# Designing a minibinder for a Clostridioides difficile rhodanese-like domain

This site posed two chemical problems at once: satisfying backbone hydrogen bonds along exposed strands, and covering a largely hydrophobic surface bordered by charged residues. The target was a rhodanese-like domain-containing protein from Clostridioides difficile. All structures here were modelled, so every effect on binding is a prediction rather than a measurement.

Target sequence: MSVIKIEKALKLDKVIFVDVRTEGEYEEDHILNAINMPLFKNNEHNDVGTIYKMQGKHEAIQKGFDYVSYKLKDIYLQAAELALNYDNIVIYCARGGMRSGSIVNLLYH

Starting binder, 67 residues: QKLNPPPSNTSAFLVQNPKKGGKSSKEAAIINFLKAVILAIYAMILGFEGVDEEEEEEELEELEKIL

Structure prediction before any mutation:
Amino acid sequence: MSVIKIEKALKLDKVIFVDVRTEGEYEEDHILNAINMPLFKNNEHNDVGTIYKMQGKHEAIQKGFDYVSYKLKDIYLQAAELALNYDNIVIYCARGGMRSGSIVNLLYH
Amino acid sequence: QKLNPPPSNTSAFLVQNPKKGGKSSKEAAIINFLKAVILAIYAMILGFEGVDEEEEEEELEELEKIL
């Protein structure tokens, strides 16, 4: 398992992209043929963000893992299915500095 | 709908399925998938912090070394 730049990942053979962003983010746009395996529902993502602002990073991490813990069996089953069918699995999500950069990109597109 | 997200907007984690040498190769891929999920949780939560991309990349690389 390794961190990879997305432009390099797009050049891989026999690859599946797994978008772990919220369903709302996936519906707005996503990498072609990517499947959505959201780690947070829309409301859960909003809640974790609120906890981050009101209580801090540590509390947000704890809540984030709490939400994902309910999905662990489904995550395992997805991993097992993809491992049978693909040589390369790329999991992707929104990057941390995205808020300011994303606003600029949205204004020009 | 194929979109090429800007490189600065996306954190990506590669899970490679090892060439078959035995039954444990599938288990290794599943474990590595779960490690990538853990990194993705951190990446998404670090996004609320608003740090620059260089600082976030360093944090994710340090977590990758631990996992």

In the starting model, the binder's strand paired with target residues 2–4 and 89–93. Its first helix lay across the target's hydrophobic surface, and its second passed target R95. Each trial was built on, and compared with, the current lead, initially this starting design.

## The strand, first helix and flanking residues

Trial 1 combined A12G, V37I and I41F, and binding was predicted to stay about the same. G12 kept the backbone hydrogen bond to target I4. I37 exchanged target I75 for M37 and I91 while retaining L39, and F41 added target F40, I61 and G64 to F65 and V68. Neighbouring binder residues I38 and I45 lost contacts, which may have offset the wider coverage.

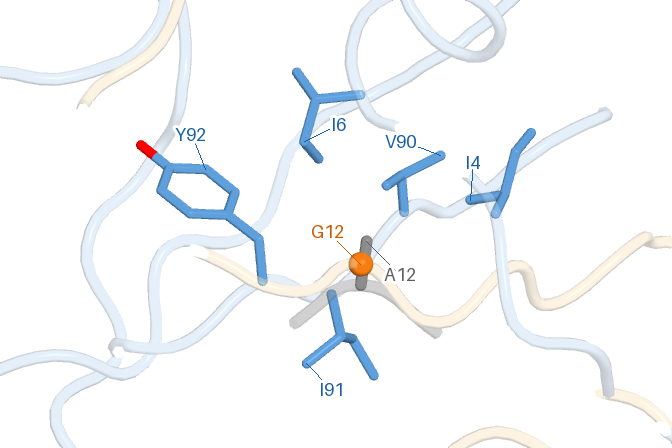
A12G near target I4, I6 and Y92, with the old side chain gray, the new one orange and target residues blue. Each close-up shows one of several predicted models, with close polar atoms joined by dashes; the text follows the consensus of the predictions, so the two can differ.

For K2Y with K35Y in trial 2, the predicted effect was neutral. Y2 had no lasting partner, while Y35 settled against target M1, which the lysine had only grazed. That extra contact brought no evident net benefit.

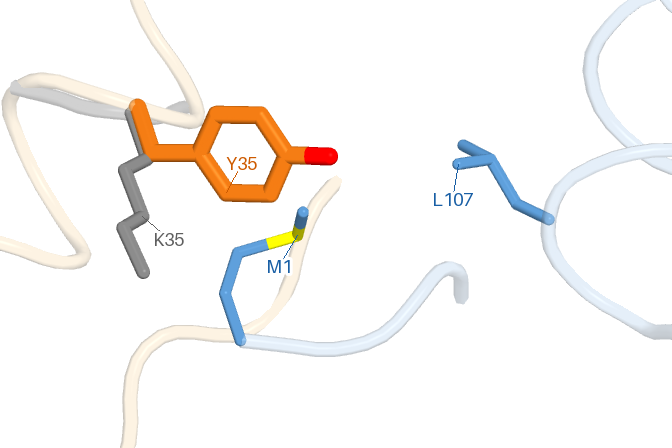
K35Y beside target M1 and L107.

Trial 3, Q1M and N9Y, also left predicted binding essentially unchanged. M1 of the binder only brushed target L32. Y9 preserved the hydrogen bond to target R95, a backbone interaction that needs no particular side chain.

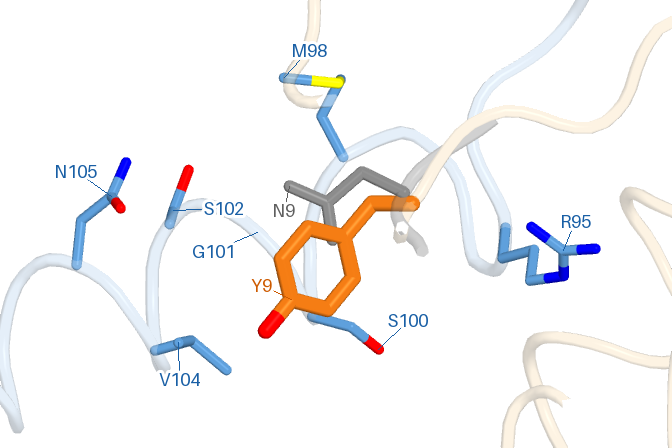
N9Y with target R95, M98 and S100.

F13E and E59G, in trial 4, were predicted to destabilize the complex. E13 still paired with the backbone of target I91 and reached I103, but the ring's contacts with target V3 and I91 were gone, and the binder moved. Putting a carboxylate in this hydrophobic spot was the likely cost, although G59 could also have weakened the second helix.

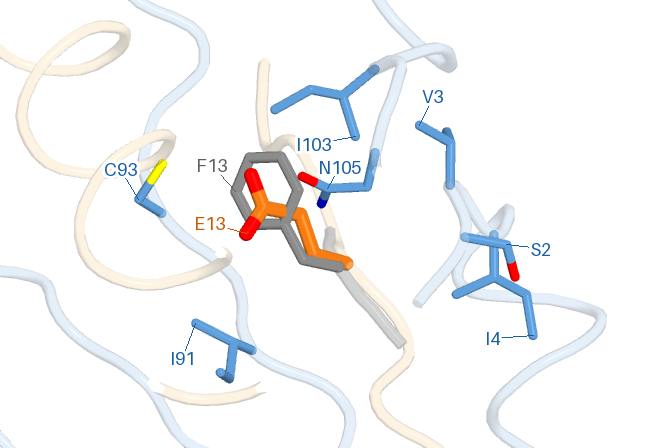
F13E among target V3, I91 and I103.

Trial 5 brought L14F, N32Q and G50E, with no appreciable predicted effect. F14 retained the leucine's contacts with target S2, I4 and N88 and added L12. Q32 gained a hydrogen bond to the backbone of target M1, while position 50 stayed out of the interface. Position 14 apparently had room for a ring.

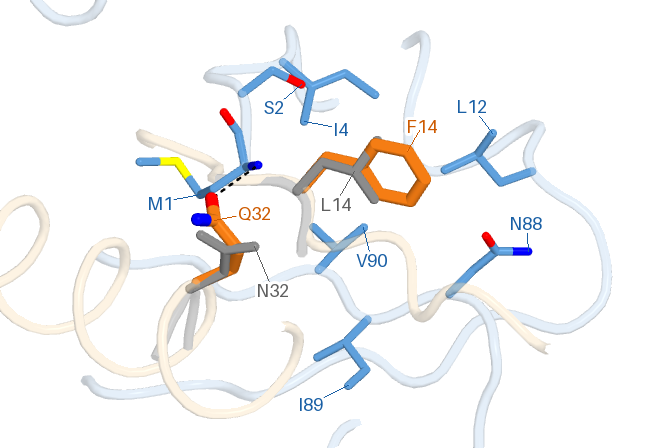
L14F and N32Q with target M1, I4, L12 and N88.

With N9D and E53K, trial 6 was predicted to bind about as well as the current lead. D9 kept the backbone bond to target R95, and K53 still lay against that arginine despite their like charges. The acid at position 9 might have compensated, but the contacts did not establish this.

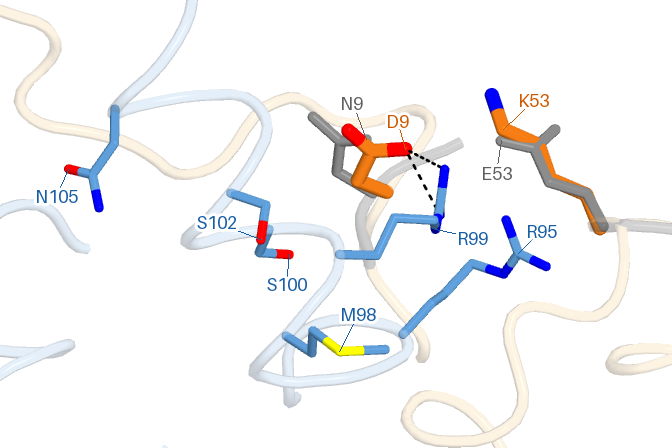
N9D and E53K around target R95 and R99.

The predicted effect of A12D and V51I in trial 7 was again neutral. D12 lost the backbone bond to target I4 and the binder repositioned, while position 51 remained without a steady partner. New contacts elsewhere, including binder A40 with target C93, may have balanced the loss.

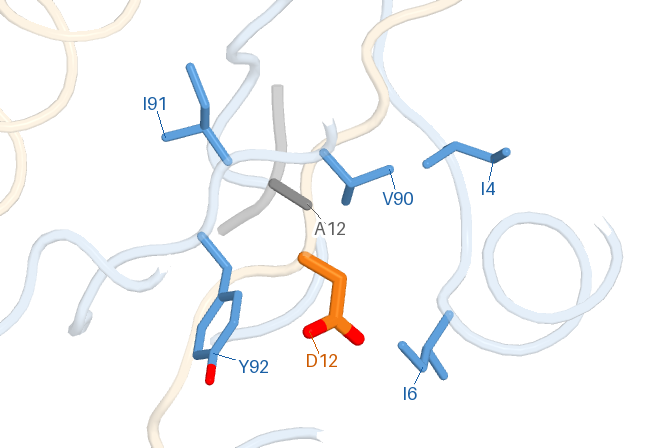
A12D near target I4, I6 and Y92.

## The helix face and the adjoining strand

Trial 8 paired S11A with I41L and was predicted to bind better. A11 kept the backbone bond to target C93 and added contact with R95. L41 reached target F40 and G64 as well as F65 and V68. Shedding a hydroxyl or fitting the hydrophobic surface more closely could each have helped. Both changes entered the current lead.

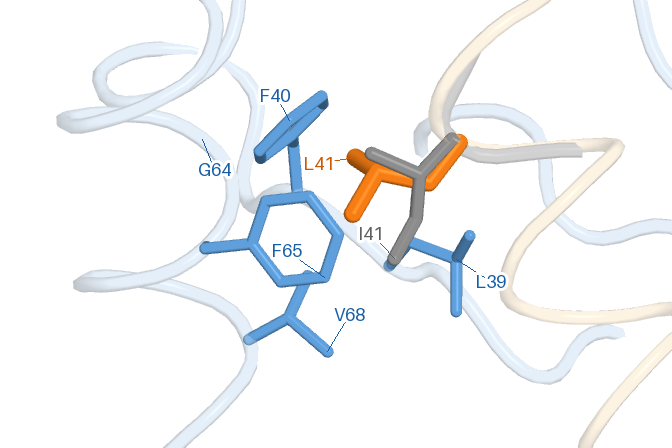
I41L against target F40, G64, F65 and V68.

In trial 9, V37A and A40F were predicted to bind far worse. A37 kept target L39 but lost I75. Where alanine had made only glancing contact, F40 of the binder pressed against target V20, L39, I91, Y92 and C93. Binder F13 and L41 lost contact with target I91 and V68, respectively. The ring may have crowded the interface while the smaller residue at 37 left a gap.

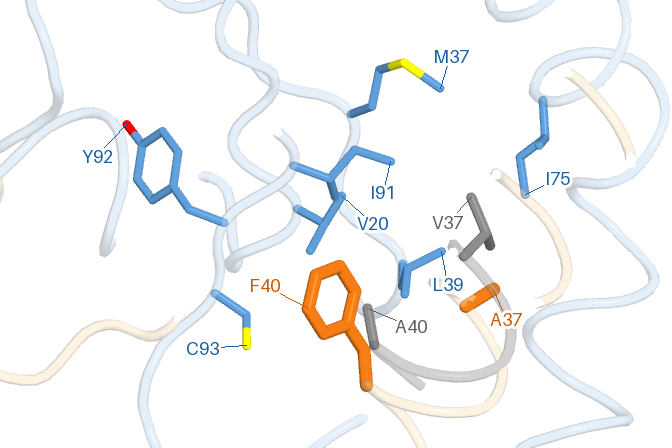
A40F and V37A with target V20, L39, I75, I91 and C93.

K2E, L14A and E61D made up trial 10, and the predicted effect was negative. A14 retained target I4 and the backbone bond to S2 but no longer reached N88. E2 loosened its contact with target L32, and position 61 had no steady partner either way. Lost hydrophobic bulk at 14 was a plausible cause, though it was not isolated.

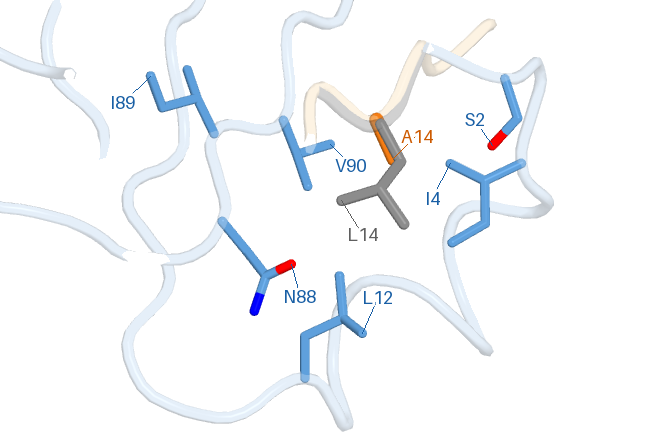
L14A beside target S2, I4 and N88.

## The helices and the target's R95 loop

Trial 11 introduced V37I, L41F and E56F, which together were predicted to stabilize the complex. I37 again traded target I75 for M37 and I91, and F41 extended to target I61. F56 gave up a hydrogen bond to the backbone of target G97 and lay against R95, whose flat, charged group can interact well with an aromatic ring. Binder E49 also formed a salt bridge with target K57. This design became the current lead.

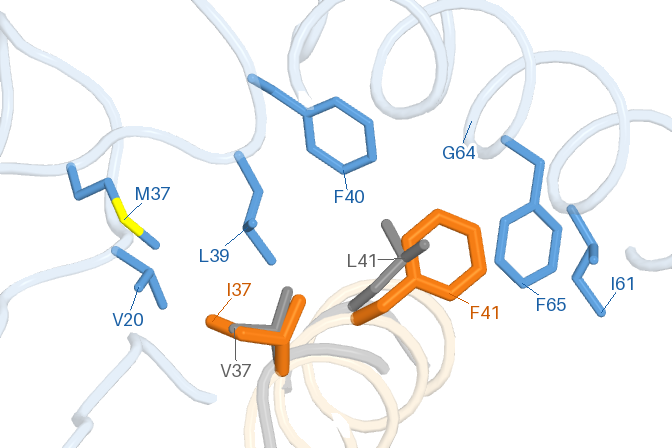
L41F and V37I with target M37, L39, F40, I61 and F65.

Trial 12 restored two starting residues through A11S and F56E, and was predicted to bind worse. S11 kept the backbone bond to target C93, while E56 contacted target R95 and hydrogen-bonded to the G96 backbone. Since I37 and F41 were still present, the comparison pointed to A11, F56 or both as useful. It also fitted trial 1, where I37 and F41 appeared without them and gave no gain.

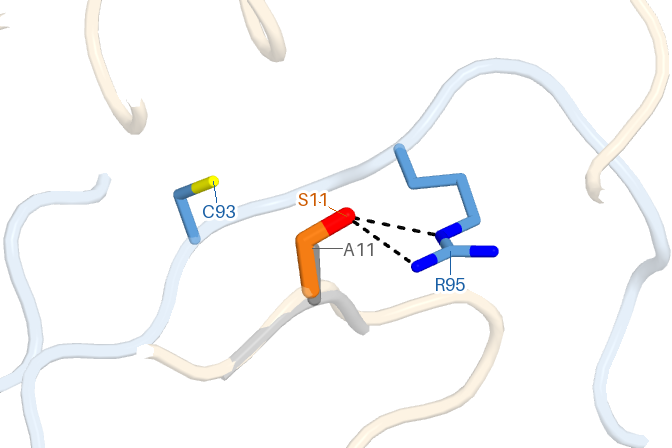
A11S next to target C93 and R95.

P7L with E57F, in trial 13, had a positive predicted effect. L7 kept target H30 and exchanged R21 for D29, and binder Q1 gained contacts with target I31 and L32, including a hydrogen bond to the L32 backbone. F57 replaced a salt bridge to target R95 with side-chain contact to both R95 and V3. Either the rearranged tail or the added aromatic surface could explain the gain, and both changes joined the current lead.

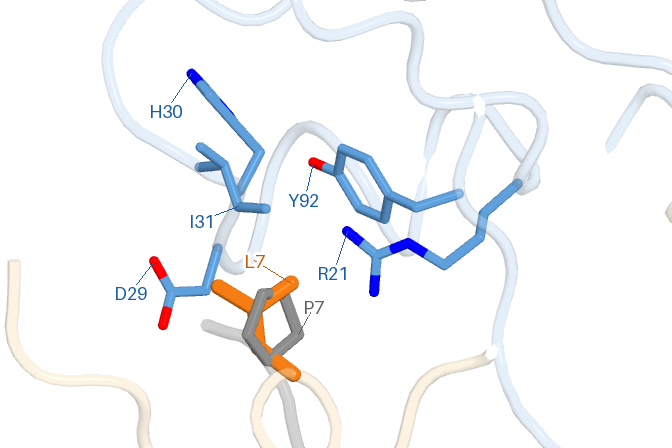
P7L near target R21, D29 and H30.

## The target's N-terminus and strand edge

Trial 14, N32H plus L39R, was predicted to destabilize the complex. H32 drew back from target M1, while R39 still touched it but placed a charge beside its nonpolar side chain. The salt bridge between binder E49 and target K57 disappeared too. Poorer coverage of the methionine may have contributed.

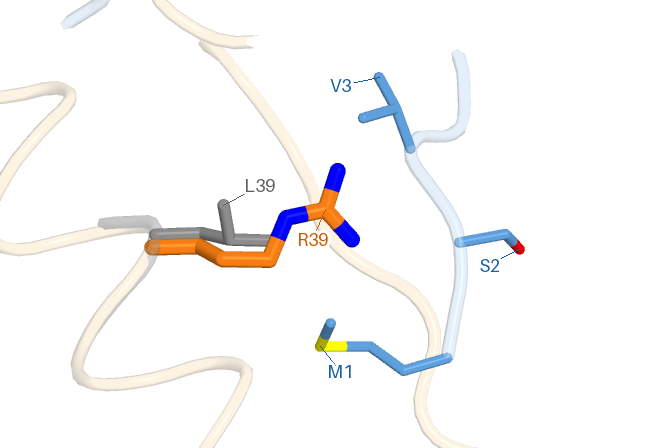
L39R with target M1, S2 and V3.

For T10Q and L14V in trial 15, the predicted effect was strongly negative. Q10 moved from target C93 to Y92 and A94. V14 kept target I4 and met V90, but lost L12, N88 and the backbone bond to S2. The binder shifted, and its Q1 contacts came apart. Alongside the alanine and phenylalanine variants, this suggested that position 14 needed at least leucine's reach, although T10Q may have shared responsibility.

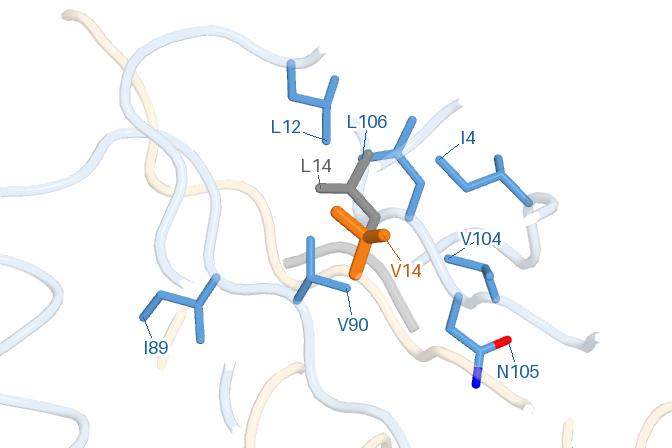
L14V among target I4, L12 and V90.

Trial 16 combined V15R with I30M and was predicted to bind much worse. R15 kept the backbone bond to target I89 and laid its side chain against that hydrophobic residue. M30 held target Y76 but lost A79 and A80, and the binder changed position. A poorly accommodated charge, a looser helix fit or both could account for the result.

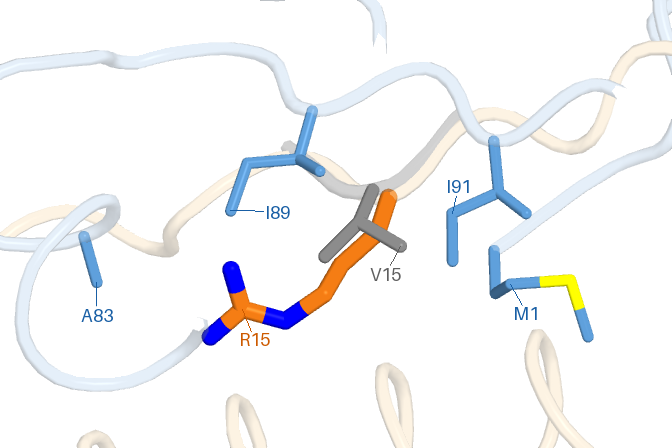
V15R near target M1, A83, I89 and I91.

## The assembled interface

The best design came from trial 13 and carried P7L, S11A, V37I, I41F, E56F and E57F. It was predicted to bind far better than the starting design, with a confidently modelled interface.

Final binder: QKLNPPLSNTAAFLVQNPKKGGKSSKEAAIINFLKAIILAFYAMILGFEGVDEEEFFEELEELEKIL

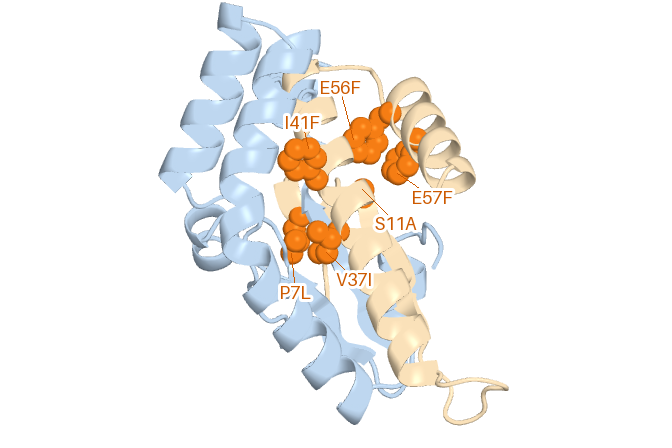
The whole final complex, with the target pale blue, the binder pale orange and side chains that differ from the start as orange spheres.

The predictions favored keeping the backbone pairing of binder positions 11–15, with alanine at 11, phenylalanine at 13, leucine or phenylalanine at 14, and valine at 15. On the first helix, they favored a hydrophobic face: I30 against target A79 and A80, F33 and I37 near target I91, L39 beside target M1, and F41 over target F40, I61 and F65. Around target R95, the preferred designs carried aromatic rings at binder positions 56 and 57, with L7 reaching target D29 and H30. Binder positions 9, 12, 50 and 51 tolerated the substitutions tried.

The changes to avoid, according to these predictions, were charges at 13, 15 or 39, shorter side chains at 14, and a bulky residue at 40 combined with a small one at 37. Because every trial altered several residues, these preferences remain inferences from combinations.